Q: The target is the Culicoides protein CSON003531: MEIRYQFIYLLALYFLNYLQHVHSGVSMDQLRQTGTLLRQSCQPKFKLTDEQADAIRDGAMPDYKEGKCYLNCLLEMLGVLKKGKILADKAIKTAETMLPPEMKDEFIAGINICKDIPLGKDACENALIIAKCAIDNIPQFFLP

The starting binder is a nanobody, numbered sequentially: EVQLVESGGGLVQAGGSLRLSCVASGIDSISALMAWYRQPPGNERDWVATIVGDNGAYADSVKGRFTVSRDNAKNTLYLQMNSLEPEDTATYYCWDQDEQIWGQGTLVTVSS

Predicted starting complex, target first:
């Protein structure tokens, strides 16, 4: 039911963007291309195969150390995680600055849910916990 | 205080080239993720290019004409703009992801 409202809303914004020549389409292209660049930077550091990185992109959360540390690398480069801790204020500011209006409220709500999730002492394990929380609480969250 | 200062803007004829610079001060190094945006007169700010490490990505409207690059020893981000069109007229801003700050902007005017 709520997916239908989001779909209709996105179609309306897409149509308005076509009429105005700017906005949402460019922002989604920016997000996709930025994700590709982040993967290019982080994937070789942990020697992930393309199959491993593709599985993580597709939502299969890793149960092995290198995949967890890859997640940490992605989140640290976005400035939303540092030394195993969520930088909630920076994550919110990034969402406010870089996301289309139709996405930002849901991302910010999800960040506010996930900022208080219990974390341990291992930065890579914490990145996995945060990534799982984001997938569960942010509609249209995706990894590159 | 961390500051970004853009420079290199000016008036150029269509088909010409400009190289923009964005110099950071008050930090040891610029972030791995930096970006260029532009704001055409009377319009909203638009994404132009992003760099992560040494790899760049571009908006469709500038792909093939603009190149983003960096010199970490100088704490400087560059935008090489070739084959300029009147539609490229805008104030150009750089963005540092880690510091989450904008520069003051540099005006590029492309005349026909």
């Amino acid at each position: 039911m709520e997916i239908r409202y989001q779909f209709i809303y996105l179609l309306a914004l897409y149509f308005l963007n076509y009429l105005q020549h700017v906005h949402s389409g460019v922002s989604m292209d920016q997000l996709r291309q930025t994700g590709t660049l982040l993967r290019q930077s982080c994937q070789p550091k942990f020697k992930l195969t393309d199959e491993q990185a593709d599985a993580i992109r597709d939502g299969a959360m890793p149960d092995y150390k290198e995949g967890k540390c890859y997640l940490n690398c992605l989140l640290e480069m976005l400035g939303v995680l540092k030394k195993g801790k969520i930088l909630a204020d920076k994550a919110i500011k990034t969402a406010e600055t870089m996301l289309p209006p139709e996405m930002k409220d849901e991302f910010i709500a999800g960040i506010n849910i996930c900022k208080d999730i219990p974390l341990g002492k291992d930065a890579c394990e914490n990145a996995l916990i945060i990534a799982k929380c984001a997938i569960d609480n942010i509609p249209q969250f995706f990894l590159p | 205080e961390v500051q970004l200062v853009e420079s290199g803007g000016g008036l150029v004829q269509a088909g010409g080239s400009l190289r923009l610079s964005c110099v950071a001060s008050g930090i040891d190094s610029i972030s791995a993720l930096m970006a260029w945006y532009r704001q055409p007169p009377g319009n909203e700010r638009d994404w132009v290019a992003t760099i992560v490490g040494d790899n760049g990505a571009y908006a469709d409207s500038v792909k093939g004409r603009f190149t983003v690059s960096r010199d970490n020893a100088k704490n400087t981000l560059y935008l090489q703009m070739n084959s300029l069109e009147p539609e490229d007229t805008a104030t150009y801003y750089c963005w540092d992801q880690d510091e989450q700050i904008w520069g003051q902007g540099t005006l590029v005017t492309v005349s026909s």

A: The structures and binding effects discussed here, however plausible, are computed predictions rather than measurements.

Q: Does binding get worse or better in the first trial, with Leu33 to Gln, Ala57 to Ile and Tyr58 to Leu in the binder?

A: Far worse, most likely, so the starting design remains the current lead. Leu33 in CDR1 lightly touches the target's Thr34, Leu38, Met77 and Leu78. In CDR2, Ala57 rests against target Gln33 and Leu37, and Tyr58 makes a backbone hydrogen bond to that glutamine. The variant cannot be placed reliably on the target, so its contacts offer no explanation.

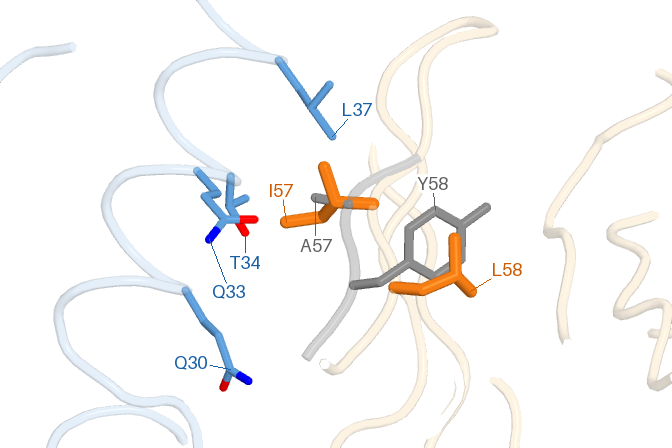
Ala57 to Ile and Tyr58 to Leu, with old side chains gray, new ones orange, and target Gln30, Gln33, Thr34 and Leu37 blue. Here and below, any dashes link polar atoms that lie close in one sampled model; the text goes by what most predictions agree on, which may be fewer bonds.

Q: What does Gly53 to Asp do to the strength of the complex?

A: It is predicted to strengthen it. This CDR2 glycine has no consistent contact, whereas aspartate hydrogen bonds to the target's Ser41. The gain plausibly comes from giving that serine a polar partner. Asp53 joins the current lead.

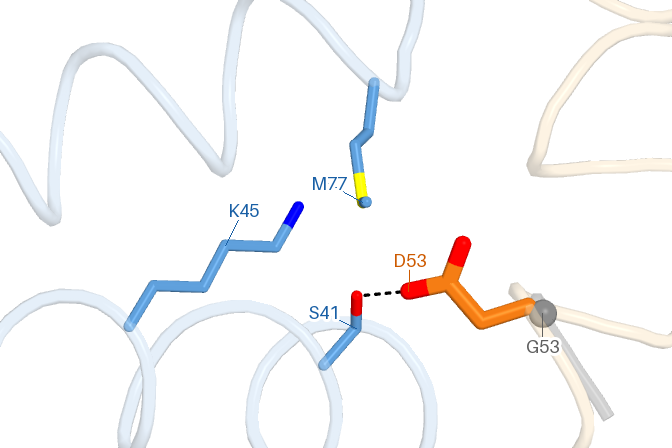
Gly53 to Asp, with target Ser41, Lys45 and Met77.

Q: So if I introduce Ile51 to Leu, Val52 to Thr and Asp98 to Ile, does binding go down?

A: Yes, predicted binding drops sharply, and none is kept. In CDR2, Ile51 grazes target Leu37, while Val52 nestles against target Leu37, Leu38 and Met77. Asp98 in CDR3 makes a backbone hydrogen bond to target Lys90. Threonine's hydroxyl may suit the greasy patch poorly, but the variant has no dependable bound structure, and no single substitution can be blamed.

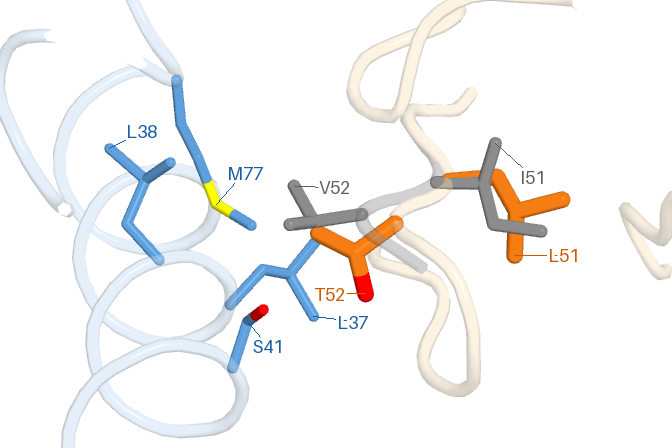
Val52 to Thr and Ile51 to Leu, overlaid on the earlier design's pose, with target Leu37, Leu38, Ser41 and Met77.

Q: If the binder carried Val52 to Ser, would its binding get stronger?

A: No, it is expected to weaken instead, so valine stays. Serine still touches target Leu37 but gives up Leu38 and Met77, and the binder's Trp95 loses target Thr97. Serine does hydrogen bond to target Ser41, and binder Asp53 gains a salt bridge with target Lys45. Apparently these polar gains cannot replace the hydrophobic packing.

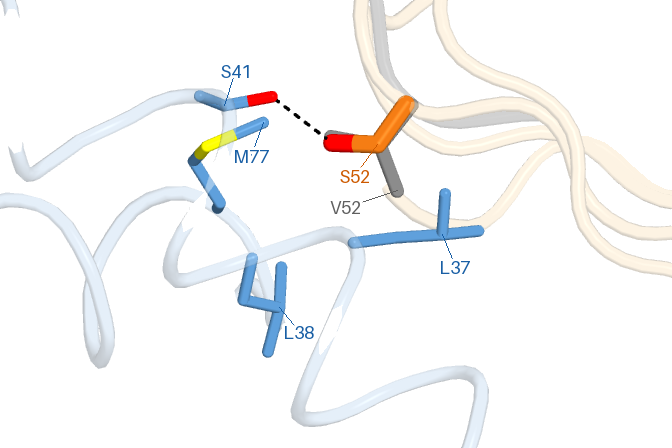
Val52 to Ser, with target Leu37, Leu38, Ser41 and Met77.

Q: Weaker or stronger: the binder with Trp95 to Phe?

A: Neither, by prediction, and the current lead keeps tryptophan. Either ring at this CDR3 position lies against target Thr97, so a smaller aromatic seems adequate, even though the binder's Gln100 loses contact with target Lys90.

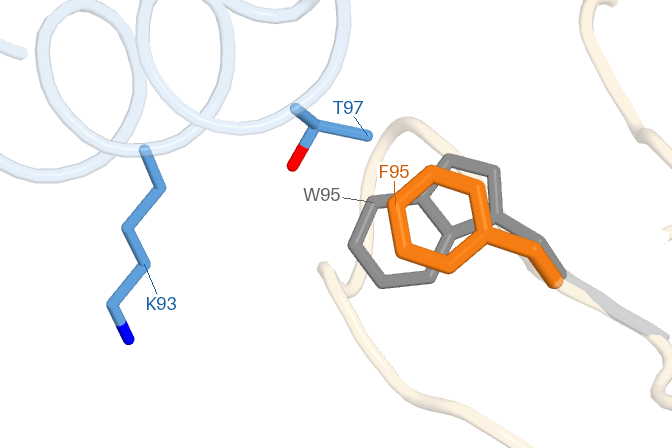
Trp95 to Phe, with target Lys93 and Thr97.

Q: Can you tell me whether binding gets worse or better with Val52 to Ile and Gln97 to Val?

A: Better, most likely, and both enter the current lead. Isoleucine brings a larger hydrophobic side chain to the same target Leu37, Leu38 and Met77. In CDR3, Val97 stays against target Leu78 while giving up glutamine's hydrogen bonds to that residue's backbone and to target Thr94. Elsewhere, binder Leu33 reaches target Met98, and framework Tyr37 meets target Thr97 and hydrogen bonds to its backbone. A closer nonpolar fit may explain the gain, but the credit belongs to the pair.

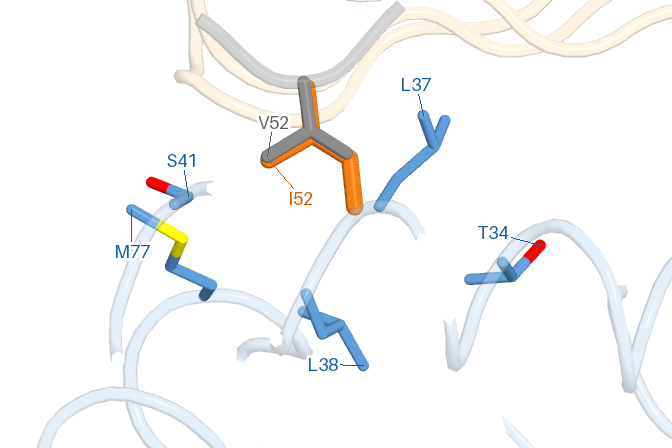
Val52 to Ile, with target Thr34, Leu37, Leu38, Ser41 and Met77.

Q: What do Ile51 to Leu, Gly56 to Asn and Tyr58 to Met do to the strength of the complex?

A: They weaken it greatly in the prediction and are dropped. All lie in CDR2. Position 51 loses its faint touch on target Leu37, and position 56 only skims that leucine before and after. Met58 lacks the backbone hydrogen bond to target Gln33. Since methionine has the same backbone atoms as tyrosine, that loss may reflect a shifted loop.

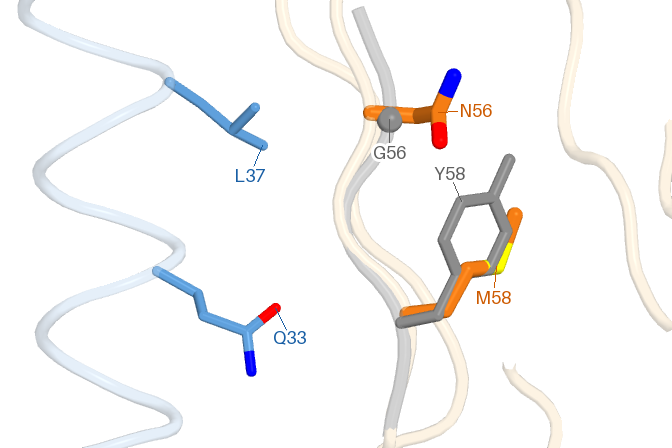
Tyr58 to Met and Gly56 to Asn, with target Gln33 and Leu37.

Q: So if I introduce Ala57 to Leu and Gln100 to Asp, does binding go down?

A: Yes, modelled binding drops steeply, so the current lead stands. Leu57 adds target Thr34 to alanine's contacts. In CDR3, Asp100 gains a salt bridge with target Lys93 but loses hydrogen bonds to target Thr94 and the Lys90 backbone. Among other shifts, binder Tyr37 loses its hydrogen bond to target Gln30, and binder Leu33 leaves target Met98. The new contacts may come at the expense of the wider fit.

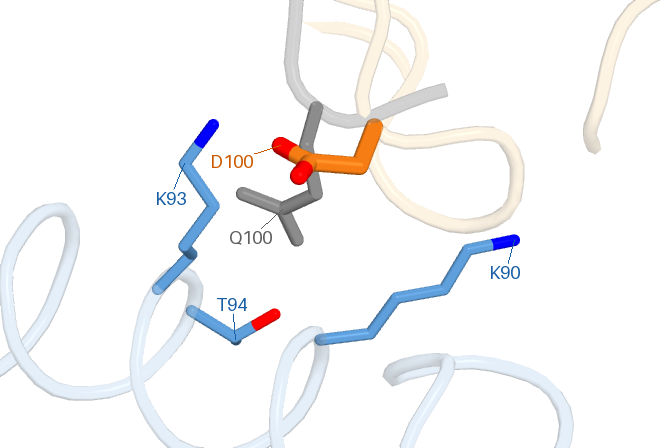
Gln100 to Asp, with target Lys90, Lys93 and Thr94.

Q: If the binder carried Gly56 to Asp, Tyr58 to Phe and Asp98 to Gln, would binding get stronger?

A: No, it is predicted to weaken, and none carries forward. Asp56 still only brushes target Leu37, and Phe58 preserves the backbone bond to target Gln33. Gln98 trades the bond to target Lys90 for one to the target's Glu76 backbone, plus contact with Met77. Binder Tyr37 and Gln100 lose hydrogen bonds to the target's backbone, but with gains elsewhere too, the cause is unclear.

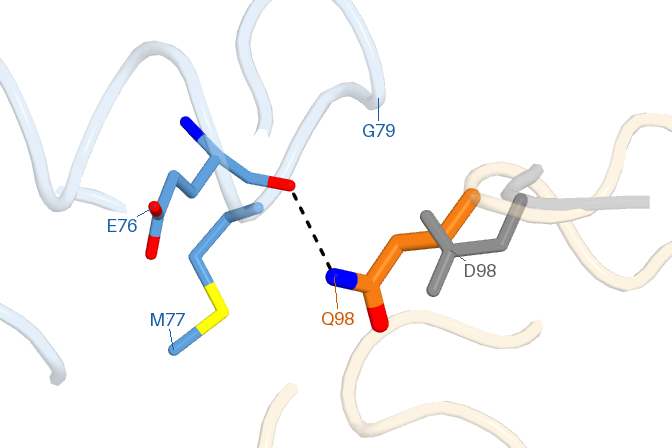
Asp98 to Gln, with target Glu76, Met77 and Gly79.

Q: Weaker or stronger: the binder with Leu33 to Phe, Gly56 to Thr and Ala57 to Gly?

A: Stronger, as computed, and this becomes the current lead. Phe33 keeps target Met98 and also reaches target Thr34. Thr56 remains marginal, and Gly57 gives up most of alanine's contact with target Gln33 and Leu37. Binder Asn55 now settles against target Leu37 and Gln40, although some contacts go, including binder Ile52's with target Met77. The larger ring and a resettled CDR2 could each help, but this trial does not separate them.

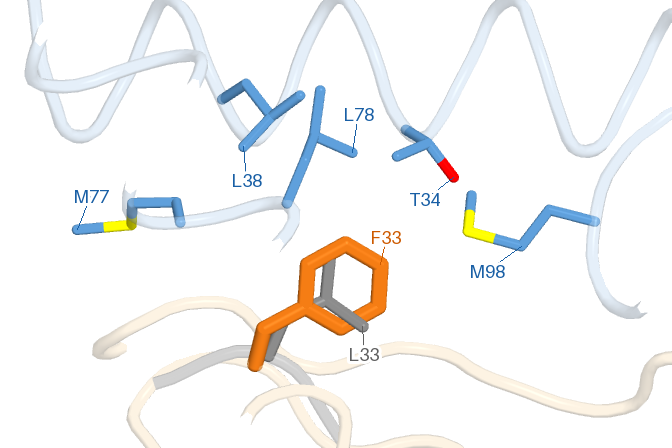
Leu33 to Phe, with target Thr34, Leu38, Met77, Leu78 and Met98.

Q: Does binding get worse or better with Asp53 to Lys, Thr56 to Gly and Gly57 to Ala?

A: Worse, most likely, so they are set aside. In the current lead, Asp53 both hydrogen bonds to target Ser41 and forms a salt bridge with target Lys45. Lysine keeps the hydrogen bond but cannot pair with another positive charge. Ala57 regains its earlier packing, while binder Asn55 loses its own. Either loss could contribute.

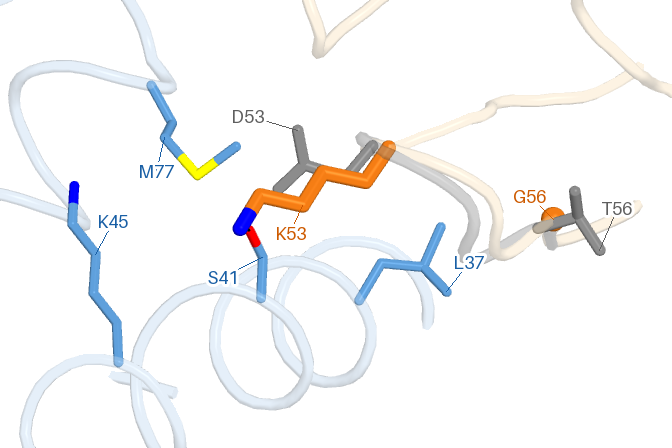
Asp53 to Lys and Thr56 to Gly, with target Leu37, Ser41, Lys45 and Met77.

Q: What do Asn55 to Asp, Gly57 to Asn and Tyr58 to Trp do to the complex?

A: They are predicted to weaken it severely, and the current lead is unchanged. This CDR2 stretch lies along the target's Gln33, Leu37 and Gln40. Added charge and bulk may fit badly against that helix, but no trustworthy pose emerges to confirm it.

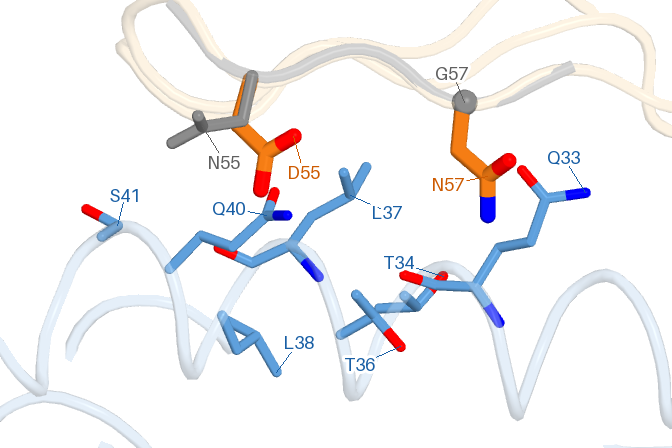
Asn55 to Asp and Gly57 to Asn, overlaid on the earlier design's pose, with target residues including Gln33, Leu37 and Gln40.

Q: So if I introduce Phe33 to Tyr and Ile52 to Ala, does binding go down?

A: Yes, expected binding falls a long way, and neither is kept. Phe33 sits against target Thr34 and Met98, and Ile52 against target Leu37 and Leu38. Adding a hydroxyl to one and shrinking the other could spoil this largely nonpolar fit, though the variant's placement is too uncertain to show new contacts.

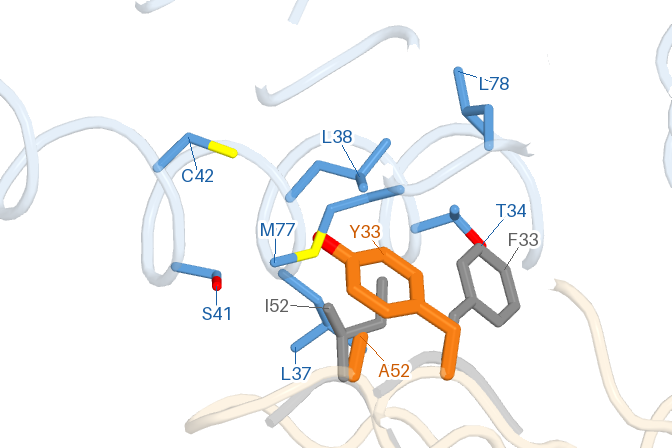
Phe33 to Tyr and Ile52 to Ala, overlaid on the earlier design's pose, with target residues including Thr34, Leu37, Leu38 and Met77.

Q: If the binder carried Asp53 to Gly, would its binding get stronger?

A: No, the prediction is that it would weaken, so aspartate stays. Glycine hardly reaches target Ser41 and loses both the hydrogen bond there and the salt bridge with target Lys45. As a lone substitution, it supports the idea that the aspartate itself contributes.

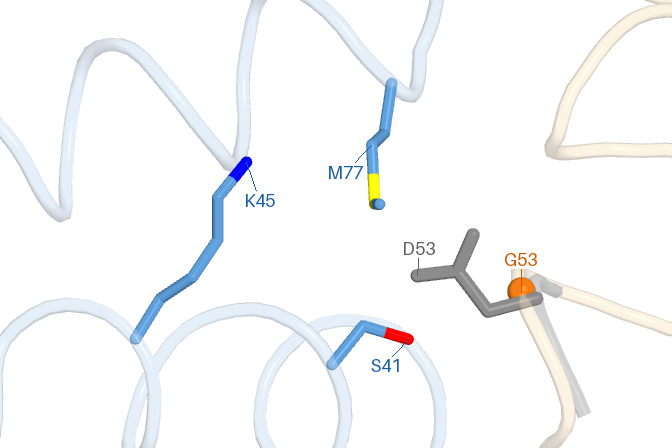
Asp53 to Gly, with target Ser41, Lys45 and Met77.

Q: Weaker or stronger: the binder with Phe33 to Leu, Thr56 to Pro and Gln100 to Arg?

A: Much weaker, as modelled, so the current lead holds. Leu33 keeps target Met98 but loses Thr34. Arg100 lies against the target's like-charged Lys90 and Lys93 without glutamine's hydrogen bond to target Thr94. Pro56 still only grazes target Leu37, but may constrain the loop, since binder Asn55 loses its packing there. Any of these could matter.

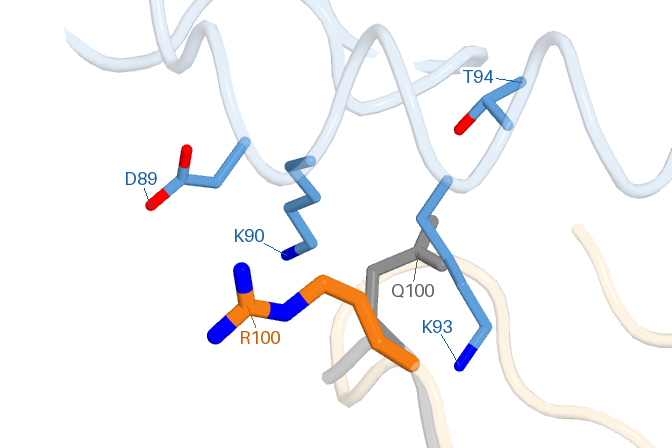
Gln100 to Arg, with target Asp89, Lys90, Lys93 and Thr94.

Q: Which design comes out best overall?

A: The one carrying Leu33 to Phe, Val52 to Ile, Gly53 to Asp, Gly56 to Thr, Ala57 to Gly and Gln97 to Val. It is predicted to bind far better than the start, with a confidently modelled interface. Its sequence is: EVQLVESGGGLVQAGGSLRLSCVASGIDSISAFMAWYRQPPGNERDWVATIIDDNTGYADSVKGRFTVSRDNAKNTLYLQMNSLEPEDTATYYCWDVDEQIWGQGTLVTVSS

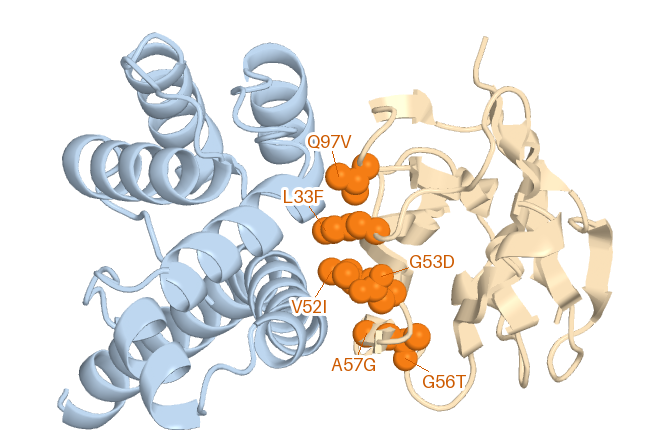
The whole final complex, with the target pale blue, the binder pale orange and side chains that differ from the start as orange spheres.

Q: What does this target want from a binder?

A: The predictions favor hydrophobic packing on its helices, supported by polar contacts. The clearest evidence, from single substitutions, is for a nonpolar side chain at binder position 52, against target Leu37 and Leu38, and aspartate at 53, facing target Ser41 and Lys45. Either tryptophan or phenylalanine serves at binder position 95, against target Thr97.

The binder's Ile52, Val97 and Phe33 are favored as parts of combinations, the latter two covering target Leu78 and Met98. The best design also preserves hydrogen bonds from Tyr37 to target Gln30, from the Tyr58 backbone to target Gln33, and from Gln100 to target Thr94.

In the binder, the predictions disfavor small or polar residues at 52 and losing the acid at 53. Residues larger than alanine at 57, replacements for Tyr58 and charges at 100 also fare poorly, though always alongside other substitutions, so those warnings are less certain.